Engineer: The target is excisionase from Niabella: MNPAKPYTLVMIPAEEWQALKDQLQQIREELRHQREQYKEPGITADYILASVFMKAVDIKKSKLYELIAENKIKTVKKSRHLYVLATEVKRYFTDPDIR

The starting nanobody, numbered sequentially along its chain, is: QVQLVESGGGLVQAGGSLRLSCAASGRILRPYMNGWFRQAPGKERDIVAAIFNDDGDTYYADSVKGRFTISRDNAKNTVYLQMNSLKPEDTAVYYCNAVLVSLIYGEYYPSWGQGTQVTVSS

Predicted structure:
């Protein structure tokens, strides 16, 4: 093989090349599955699971339900899951009336 | 899985300064929010400071305003807490946390460090 050409030629054993292609295909399939789940009906990118919210602001379930009962955070229940707007994380800390 | 590792804690005299660091390792994720919390002996863990990636806005607990500064170095994926004019009541275990967003999946992930001890002697 002549490396003096304007293009660089890289020689890889066929088994290693096939393994790389399989790995790329697996990554593409994983990305497609995640996009399908991300676009589930009624869920937007701006909503996070209530469990994520609780961990982010460091509260327990009793405090979460207190906030909901006092109408201090907005939640959406969809398909057996409770969601909170992602922006509520910031508002929880910056709004003195919410805590 | 993303791991947060705190460093920079230790023993310091009242009036002194410390700088805490929180480095993210593992998968590269974008932060939505970074925060510092602390837990003093016999007390519940509570917020100290937070920084939000969307507009750079910050929050400080009243007890630390003017003395502590949170900042983020996006190139190093590291969050800092500069603590000046330290008081004995600042003695606590300091925890960093984050709400991270996957670049590939668009999902939000909370993560917590394991804590670093800060002790301020009088």

Analyst: All structures and binding outcomes here are computed predictions, and none has been measured.

Engineer: Is predicted binding enhanced by changing the binder's leucine 103 to glycine?

Analyst: No, diminished, so the starting design remains the running best. Leu103, in the CDR3 loop, has no stable contact with the target, yet the variant cannot be placed with confidence. The contacts don't explain this, though glycine may make the loop too flexible.

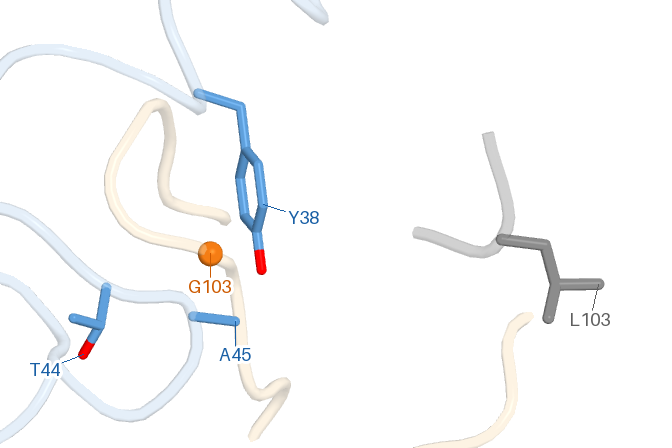
Leucine 103 to glycine, overlaid on the earlier pose, with the old side chain gray, the new residue orange, and target Tyr38, Thr44 and Ala45 blue. Here and below, any dashes link polar atoms that lie close in one sampled model; the text goes by what most predictions agree on, which may be fewer bonds.

Engineer: Relative to the running best, does tyrosine 105 to glycine, also in CDR3, give a tighter or a looser binder?

Analyst: Tighter, by prediction, and it carries forward. Tyr105 rests against target Leu31 and Gln34, while glycine makes no lasting contact. Losing contacts doesn't account for a gain; perhaps the loop settles more easily without the large ring.

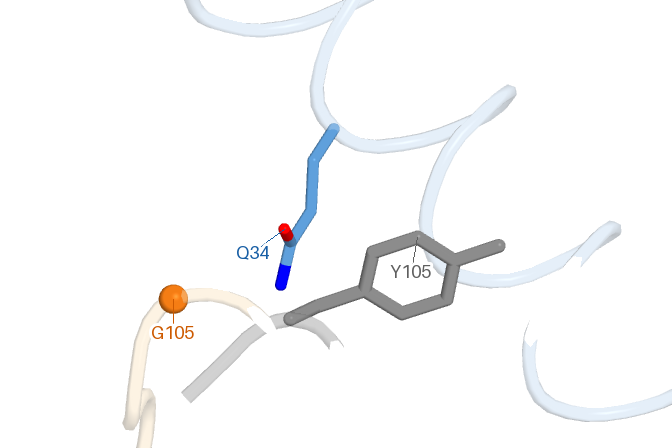
Tyrosine 105 to glycine near target Gln34, with the old binder overlaid on the new pose.

Engineer: If we change proline 110 to lysine, does the binder hold onto the target any differently?

Analyst: Yes, it is predicted to lose much of its hold, so proline stays. This CDR3 residue sits against target Val52 and Lys55, and with lysine no reliable pose emerges. A long, positive side chain probably crowds that helix and may repel the target's lysine.

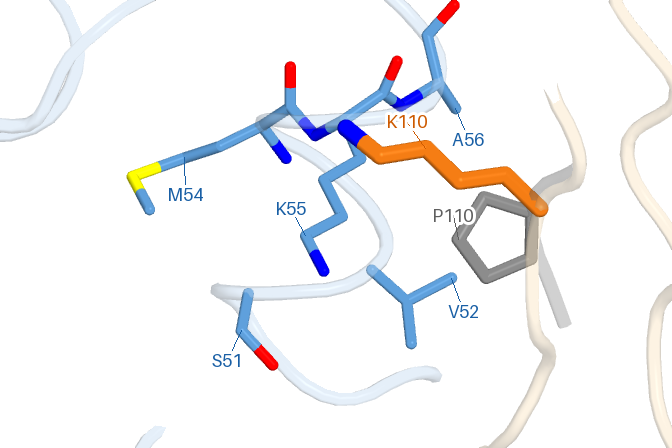
Proline 110 to lysine, overlaid on the earlier pose beside target Val52, Lys55 and Ala56.

Engineer: Is binding enhanced by tyrosine 109 to phenylalanine in CDR3?

Analyst: Yes, modelled binding is enhanced, making this the running best. The substitution removes only a hydroxyl, and neither ring touches the target consistently. The binder shifts its pose, so the benefit may be indirect.

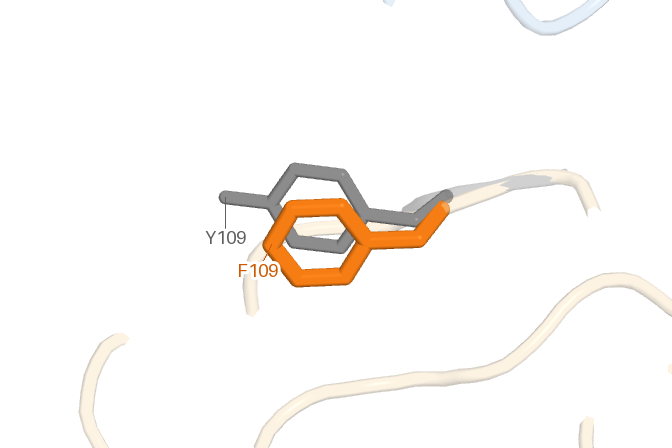
Tyrosine 109 to phenylalanine, with no target residue close enough to draw.

Engineer: Is the binder tighter or looser with tyrosine 32 to alanine, tyrosine 59 to asparagine, valine 99 to leucine and tyrosine 108 to glutamate together?

Analyst: Far looser in the prediction, and none is kept. In the running best, binder Tyr32 hydrogen-bonds to the backbone of target Ala86, and binder Val99 touches target Ala56. Binder Tyr59 meets target Phe93, Thr94 and Arg99, while binder Tyr108 covers target Asp46, Ile48 and Ala86. The variant has no dependable pose. Removing aromatic rings or putting an acid near Asp46 could hurt, but this step isolates neither.

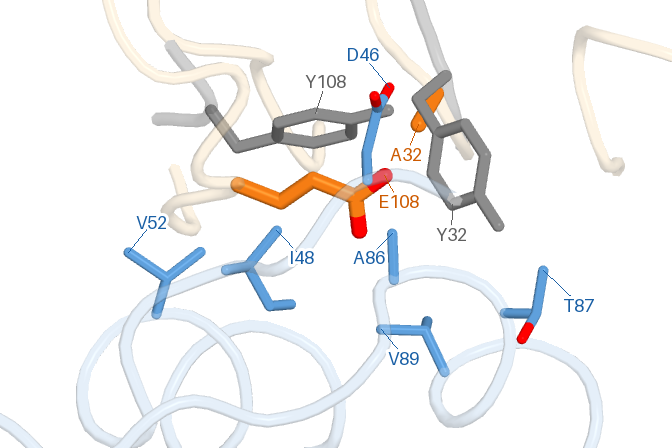
Tyrosine 108 to glutamate and tyrosine 32 to alanine, overlaid on the earlier pose near target Asp46, Ile48 and Ala86.

Engineer: Does the binder's hold change with tyrosine 32 to histidine, asparagine 97 to valine, tyrosine 108 to valine and proline 110 to tyrosine?

Analyst: Yes, its computed hold falls sharply, and the running best stands. Binder Asn97 hydrogen-bonds to the backbone of target Ala56, which valine's side chain cannot do. The other substitutions alter residues facing target Ala86, Ile48 and Lys55. With no trustworthy pose, the blame can't be divided.

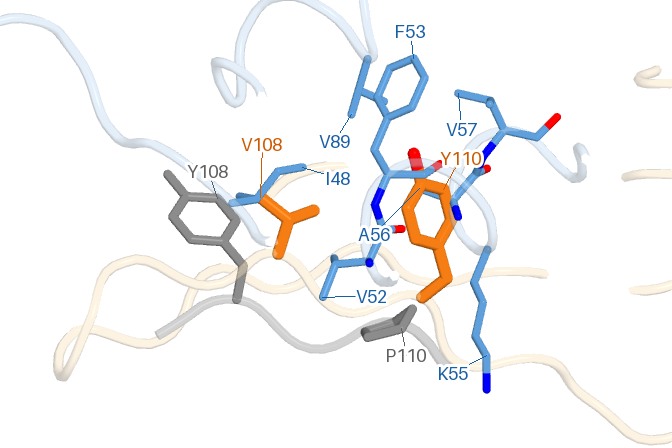
Tyrosine 108 to valine and proline 110 to tyrosine, overlaid on the earlier pose near target Ile48, Val52 and Lys55.

Engineer: Does valine 101 to arginine in CDR3 enhance binding?

Analyst: No, predicted binding is diminished, and valine stays. Val101 has no regular partner, whereas arginine forms a salt bridge with target Asp46. That acid already hydrogen-bonds to binder Tyr108, and the added bridge may not repay the cost of burying and ordering a long, charged side chain.

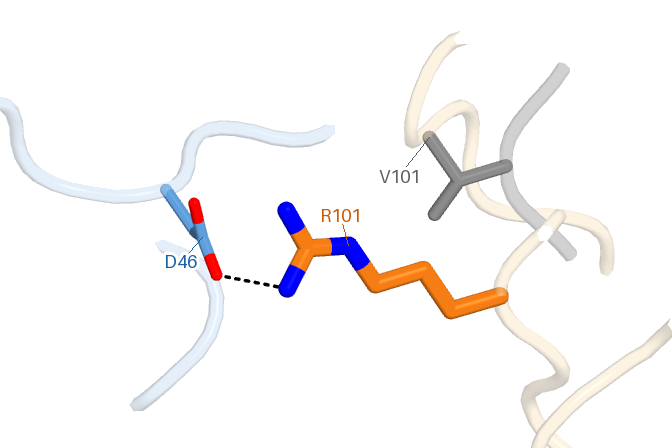
Valine 101 to arginine beside target Asp46.

Engineer: Against the running best, does proline 110 to alanine make the binder tighter or looser?

Analyst: Tighter, as modelled, and it carries forward. Proline touches target Val52 and Lys55; alanine lies against Lys55 and Ala56 and makes a backbone hydrogen bond to Lys55. Alanine is small and has the backbone NH that proline lacks, which plausibly suits a close approach to this helix. As the pose shifts, binder Trp112 also settles against Lys55, while binder Phe37 and Phe52 lose touch with target Val57 and Val89, respectively.

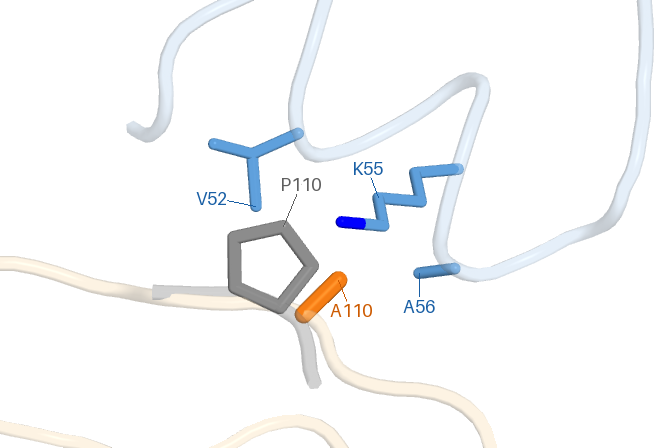
Proline 110 to alanine with target Val52, Lys55 and Ala56.

Engineer: If we combine phenylalanine 52 to tryptophan, tyrosine 59 to phenylalanine, valine 99 to leucine and isoleucine 104 to arginine, does the binder hold on differently?

Analyst: Yes, it is expected to hold on better, and all four join the running best. In CDR2, Trp52 extends the contact with target Lys90 to Val89 and Phe93. Binder Phe59 stays against target Phe93 and Thr94 but gives up the hydrogen bond to target Arg99. In CDR3, Leu99 reaches target Val89 as well as Ala56, and Arg104 lies along target Glu30 and His33, whereas isoleucine only grazes target Arg28.

Elsewhere, binder Leu103 now meets Glu30, and binder Asp57 stops packing against Lys90 but keeps their salt bridge. Fuller coverage of the target's hydrophobic patch may help, though no single substitution can take the credit.

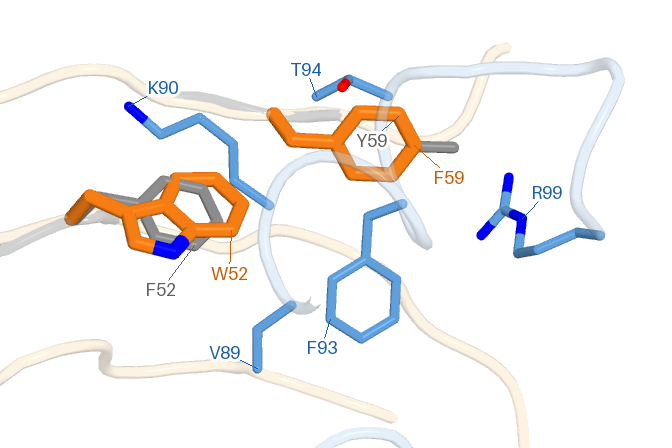
Tyrosine 59 to phenylalanine and phenylalanine 52 to tryptophan with target Val89, Lys90, Phe93, Thr94 and Arg99.

Engineer: Is binding enhanced by isoleucine 28 to threonine in CDR1?

Analyst: No, it is essentially unaltered in the prediction, so isoleucine stays. Ile28 touches target Ile27 and makes a backbone hydrogen bond to target Gln26. Threonine keeps neither contact, and binder Leu103 leaves target Glu30, suggesting that these contacts contribute little.

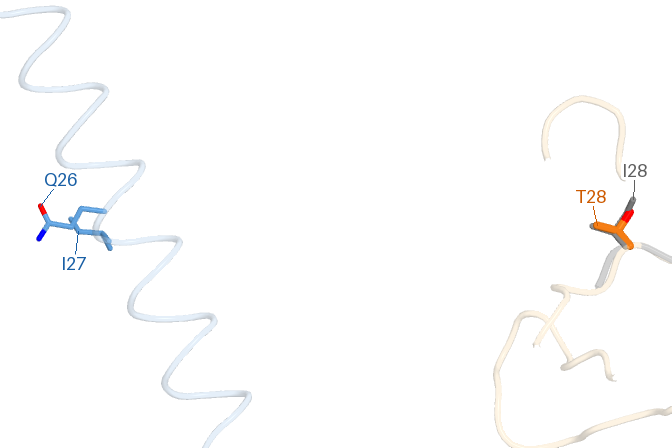
Isoleucine 28 to threonine with target Gln26 and Ile27.

Engineer: Is the binder tighter or looser with tryptophan 52 to alanine, aspartate 57 to glutamate, serine 102 to histidine and alanine 110 to tryptophan?

Analyst: Much looser, by computation, and the set is dropped. No convincing pose is found. Alanine removes the ring covering target Val89, Lys90 and Phe93, and tryptophan adds bulk where the binder closely approaches target Lys55 and Ala56. Either could matter, but so could altering the salt-bridging Asp57 or even Ser102, which has no firm contact.

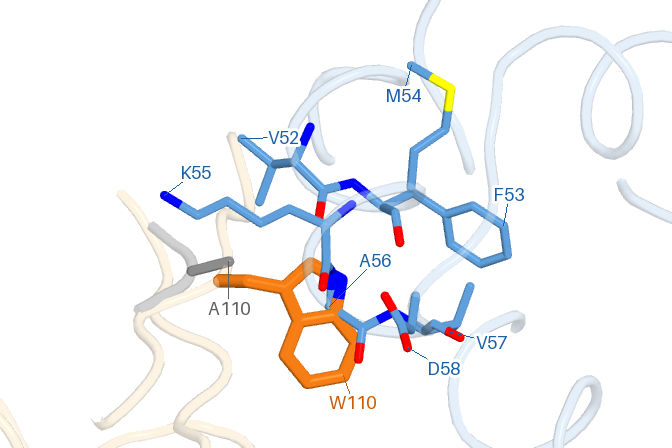
Alanine 110 to tryptophan, overlaid on the earlier pose near target Val52, Lys55 and Ala56.

Engineer: With arginine 104 to lysine, does the binder hold on any differently?

Analyst: Not really; the predicted hold is as before, and arginine stays. Lysine keeps the charge but loses the contacts with target Glu30 and His33, so those appear dispensable.

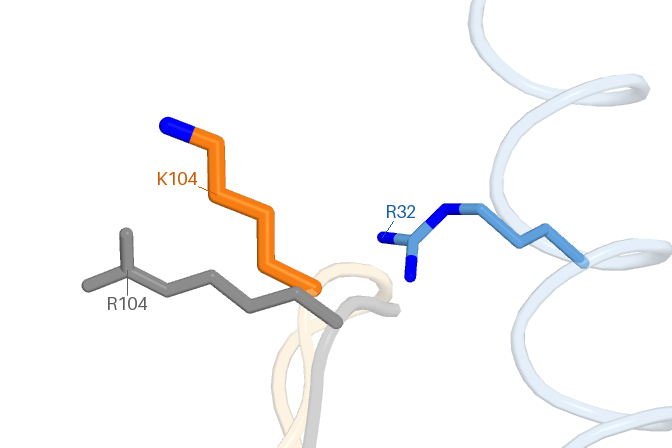
Arginine 104 to lysine near target Arg32, with the old binder overlaid on the new pose.

Engineer: Does aspartate 57 to leucine in CDR2 enhance binding?

Analyst: No, computed binding is essentially unaltered, and aspartate stays. Leucine trades the salt bridge to target Lys90 for packing against it, and binder Leu103 loses target Glu30. Binder Asp54 picks up a bridge to Lys90, so a neighbouring acid may be compensating.

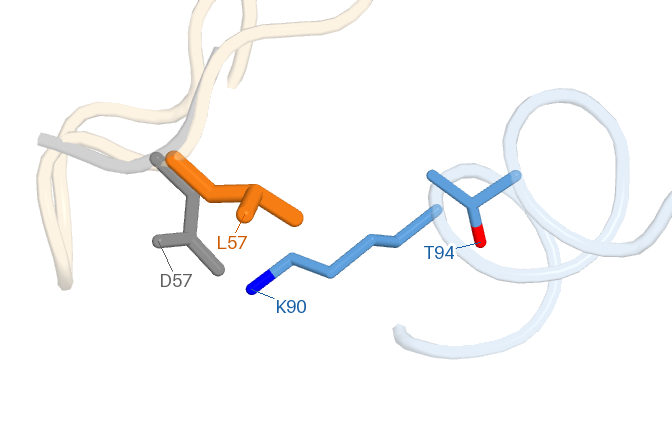
Aspartate 57 to leucine with target Lys90 and Thr94.

Engineer: Do isoleucine 28 to threonine, tryptophan 52 to phenylalanine, leucine 99 to asparagine and tyrosine 108 to serine give a tighter or a looser binder?

Analyst: Far looser, as predicted, so the running best is unchanged. The variant's placement is too uncertain to read contacts from. Binder Leu99 normally lies against target Ala56 and Val89, where a polar amide seems a poor match, but the rings facing target Phe93 and Ile48 shrink or vanish in the same step.

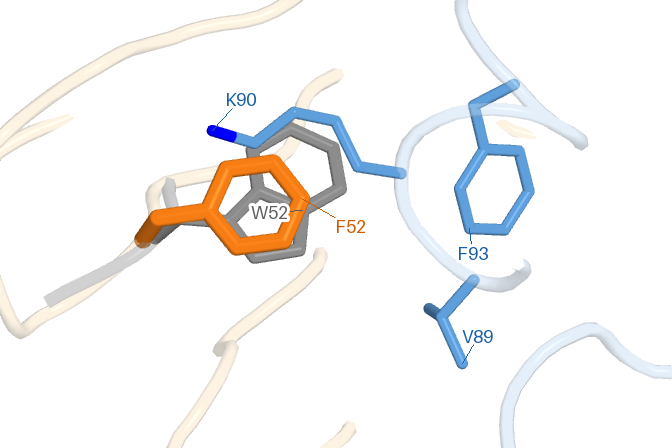
Tryptophan 52 to phenylalanine, overlaid on the earlier pose with target Val89, Lys90 and Phe93.

Engineer: If we change only tyrosine 108 to isoleucine, does the binder's hold differ?

Analyst: Yes, it loses hold in the model, so tyrosine stays. Isoleucine still touches target Asp46 and Ile48, but loses the hydrogen bond to Asp46 and the contact with target Ala86. Binder Leu103 also leaves target Glu30. A branched, nonpolar side chain may fit this partly polar site less well.

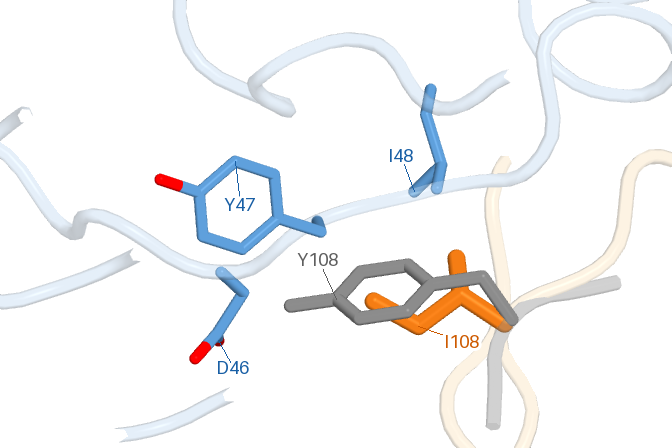
Tyrosine 108 to isoleucine with target Asp46, Tyr47 and Ile48.

Engineer: Is binding enhanced by returning the binder's phenylalanine 59 to tyrosine?

Analyst: No, predicted binding is essentially unaltered, and phenylalanine stays. Both rings lie against target Phe93 and Thr94. The hydroxyl restores the hydrogen bond to target Arg99 without evident benefit, perhaps because water serves those groups equally well.

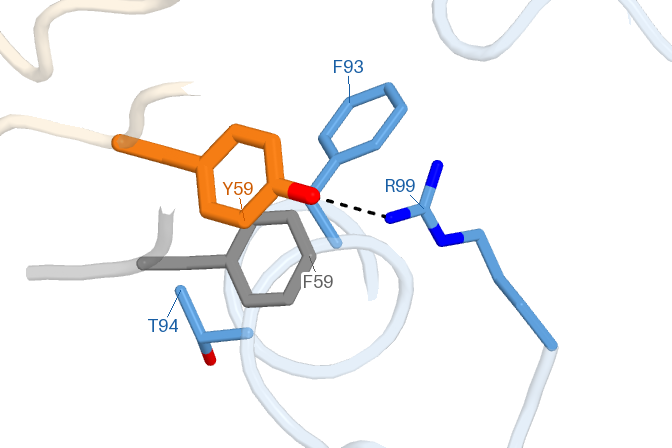
Phenylalanine 59 to tyrosine with target Phe93, Thr94 and Arg99.

Engineer: Is the binder tighter or looser with isoleucine 28 to threonine, phenylalanine 59 to tyrosine, serine 102 to aspartate and tyrosine 108 to serine?

Analyst: Neither; modelled affinity about matches the running best, which stays. Binder Thr28 and Asp102 make no persistent contact, Tyr59 bonds to target Arg99, and Ser108 retains only target Ile48. The pose shifts, taking binder Leu103 off target Glu30 and bringing binder Leu99 against Ile48, which may offset the lost ring. So Tyr108 is replaceable in at least this setting.

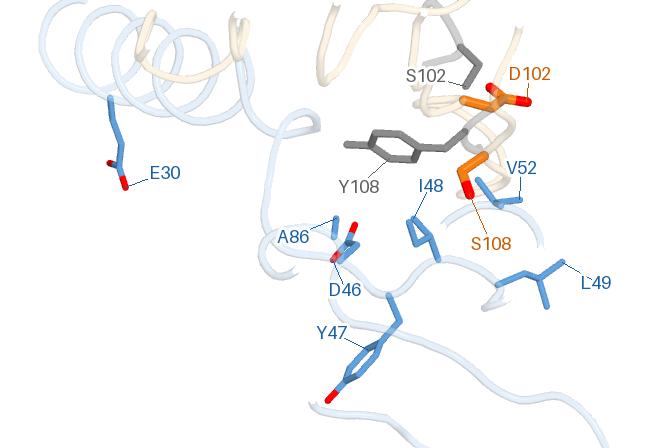
Tyrosine 108 to serine and serine 102 to aspartate with target Glu30, Asp46, Ile48 and Ala86.

Engineer: Does tryptophan 52 to phenylalanine alone change the binder's hold?

Analyst: Not really; the computed hold is the same, and tryptophan stays. Phenylalanine keeps target Val89 and Lys90 but misses Phe93. Binder Asp57 regains its packing against Lys90, while binder Leu103 loses target Glu30. Either aromatic ring seems sufficient here.

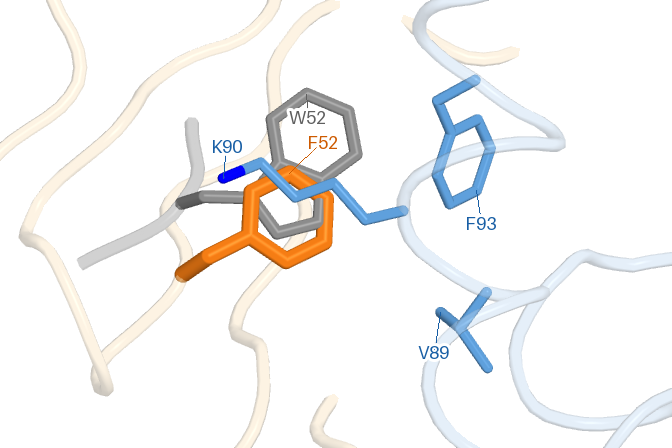
Tryptophan 52 to phenylalanine with target Val89, Lys90 and Phe93.

Engineer: Is binding enhanced by leucine 103 to proline in CDR3?

Analyst: No, it is predicted to be essentially unaltered, and leucine stays. Proline gives up the contact with target Glu30 at no apparent cost. Since glycine fares worse here in an earlier design, restraining the loop may matter more than touching the target.

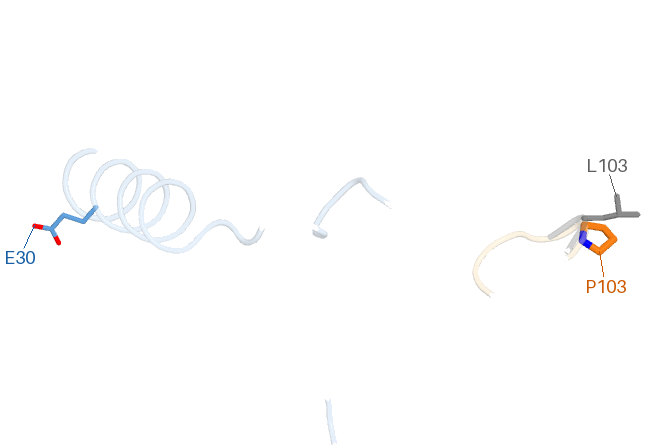
Leucine 103 to proline beside target Glu30.

Engineer: Which design is best overall?

Analyst: The one carrying Trp52, Phe59, Leu99, Arg104, Gly105, Phe109 and Ala110. It is predicted to bind far better than the start, with a confidently modelled interface: QVQLVESGGGLVQAGGSLRLSCAASGRILRPYMNGWFRQAPGKERDIVAAIWNDDGDTFYADSVKGRFTISRDNAKNTVYLQMNSLKPEDTAVYYCNALLVSLRGGEYFASWGQGTQVTVSS

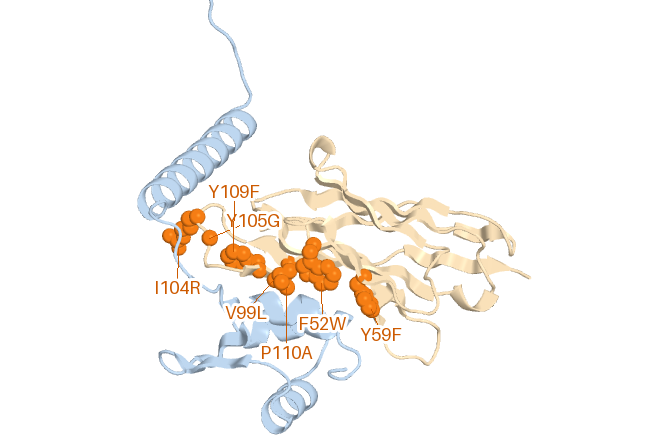
The whole final complex, with the target pale blue, the binder pale orange and side chains that differ from the start as orange spheres.

Engineer: What does this target want from a binder?

Analyst: The predictions favor hydrophobic cover over target Ala56, Val89 and Phe93, with aromatic rings at binder positions 52 and 59 and probably an aliphatic residue at 99, although that position is never changed alone. They favor a small residue with a free backbone NH at binder position 110, beside target Lys55. At binder position 108, tyrosine suits target Asp46, Ile48 and Ala86 better than isoleucine does.

In the best model, binder Tyr32, Asn97 and Trp112 also hydrogen-bond to the target's backbone. CDR2 acids pair with target Lys90, binder Arg45 with target Asp58, and binder Arg27 with target Glu30, though most of these contacts are not tested singly.

In the CDR3 loop, the predictions favor Gly105 and Phe109 for reasons the contacts don't reveal, and tolerate lysine at 104. They argue against lysine, and probably other bulky residues, at binder position 110, glycine at 103, and arginine at 101 despite its salt bridge.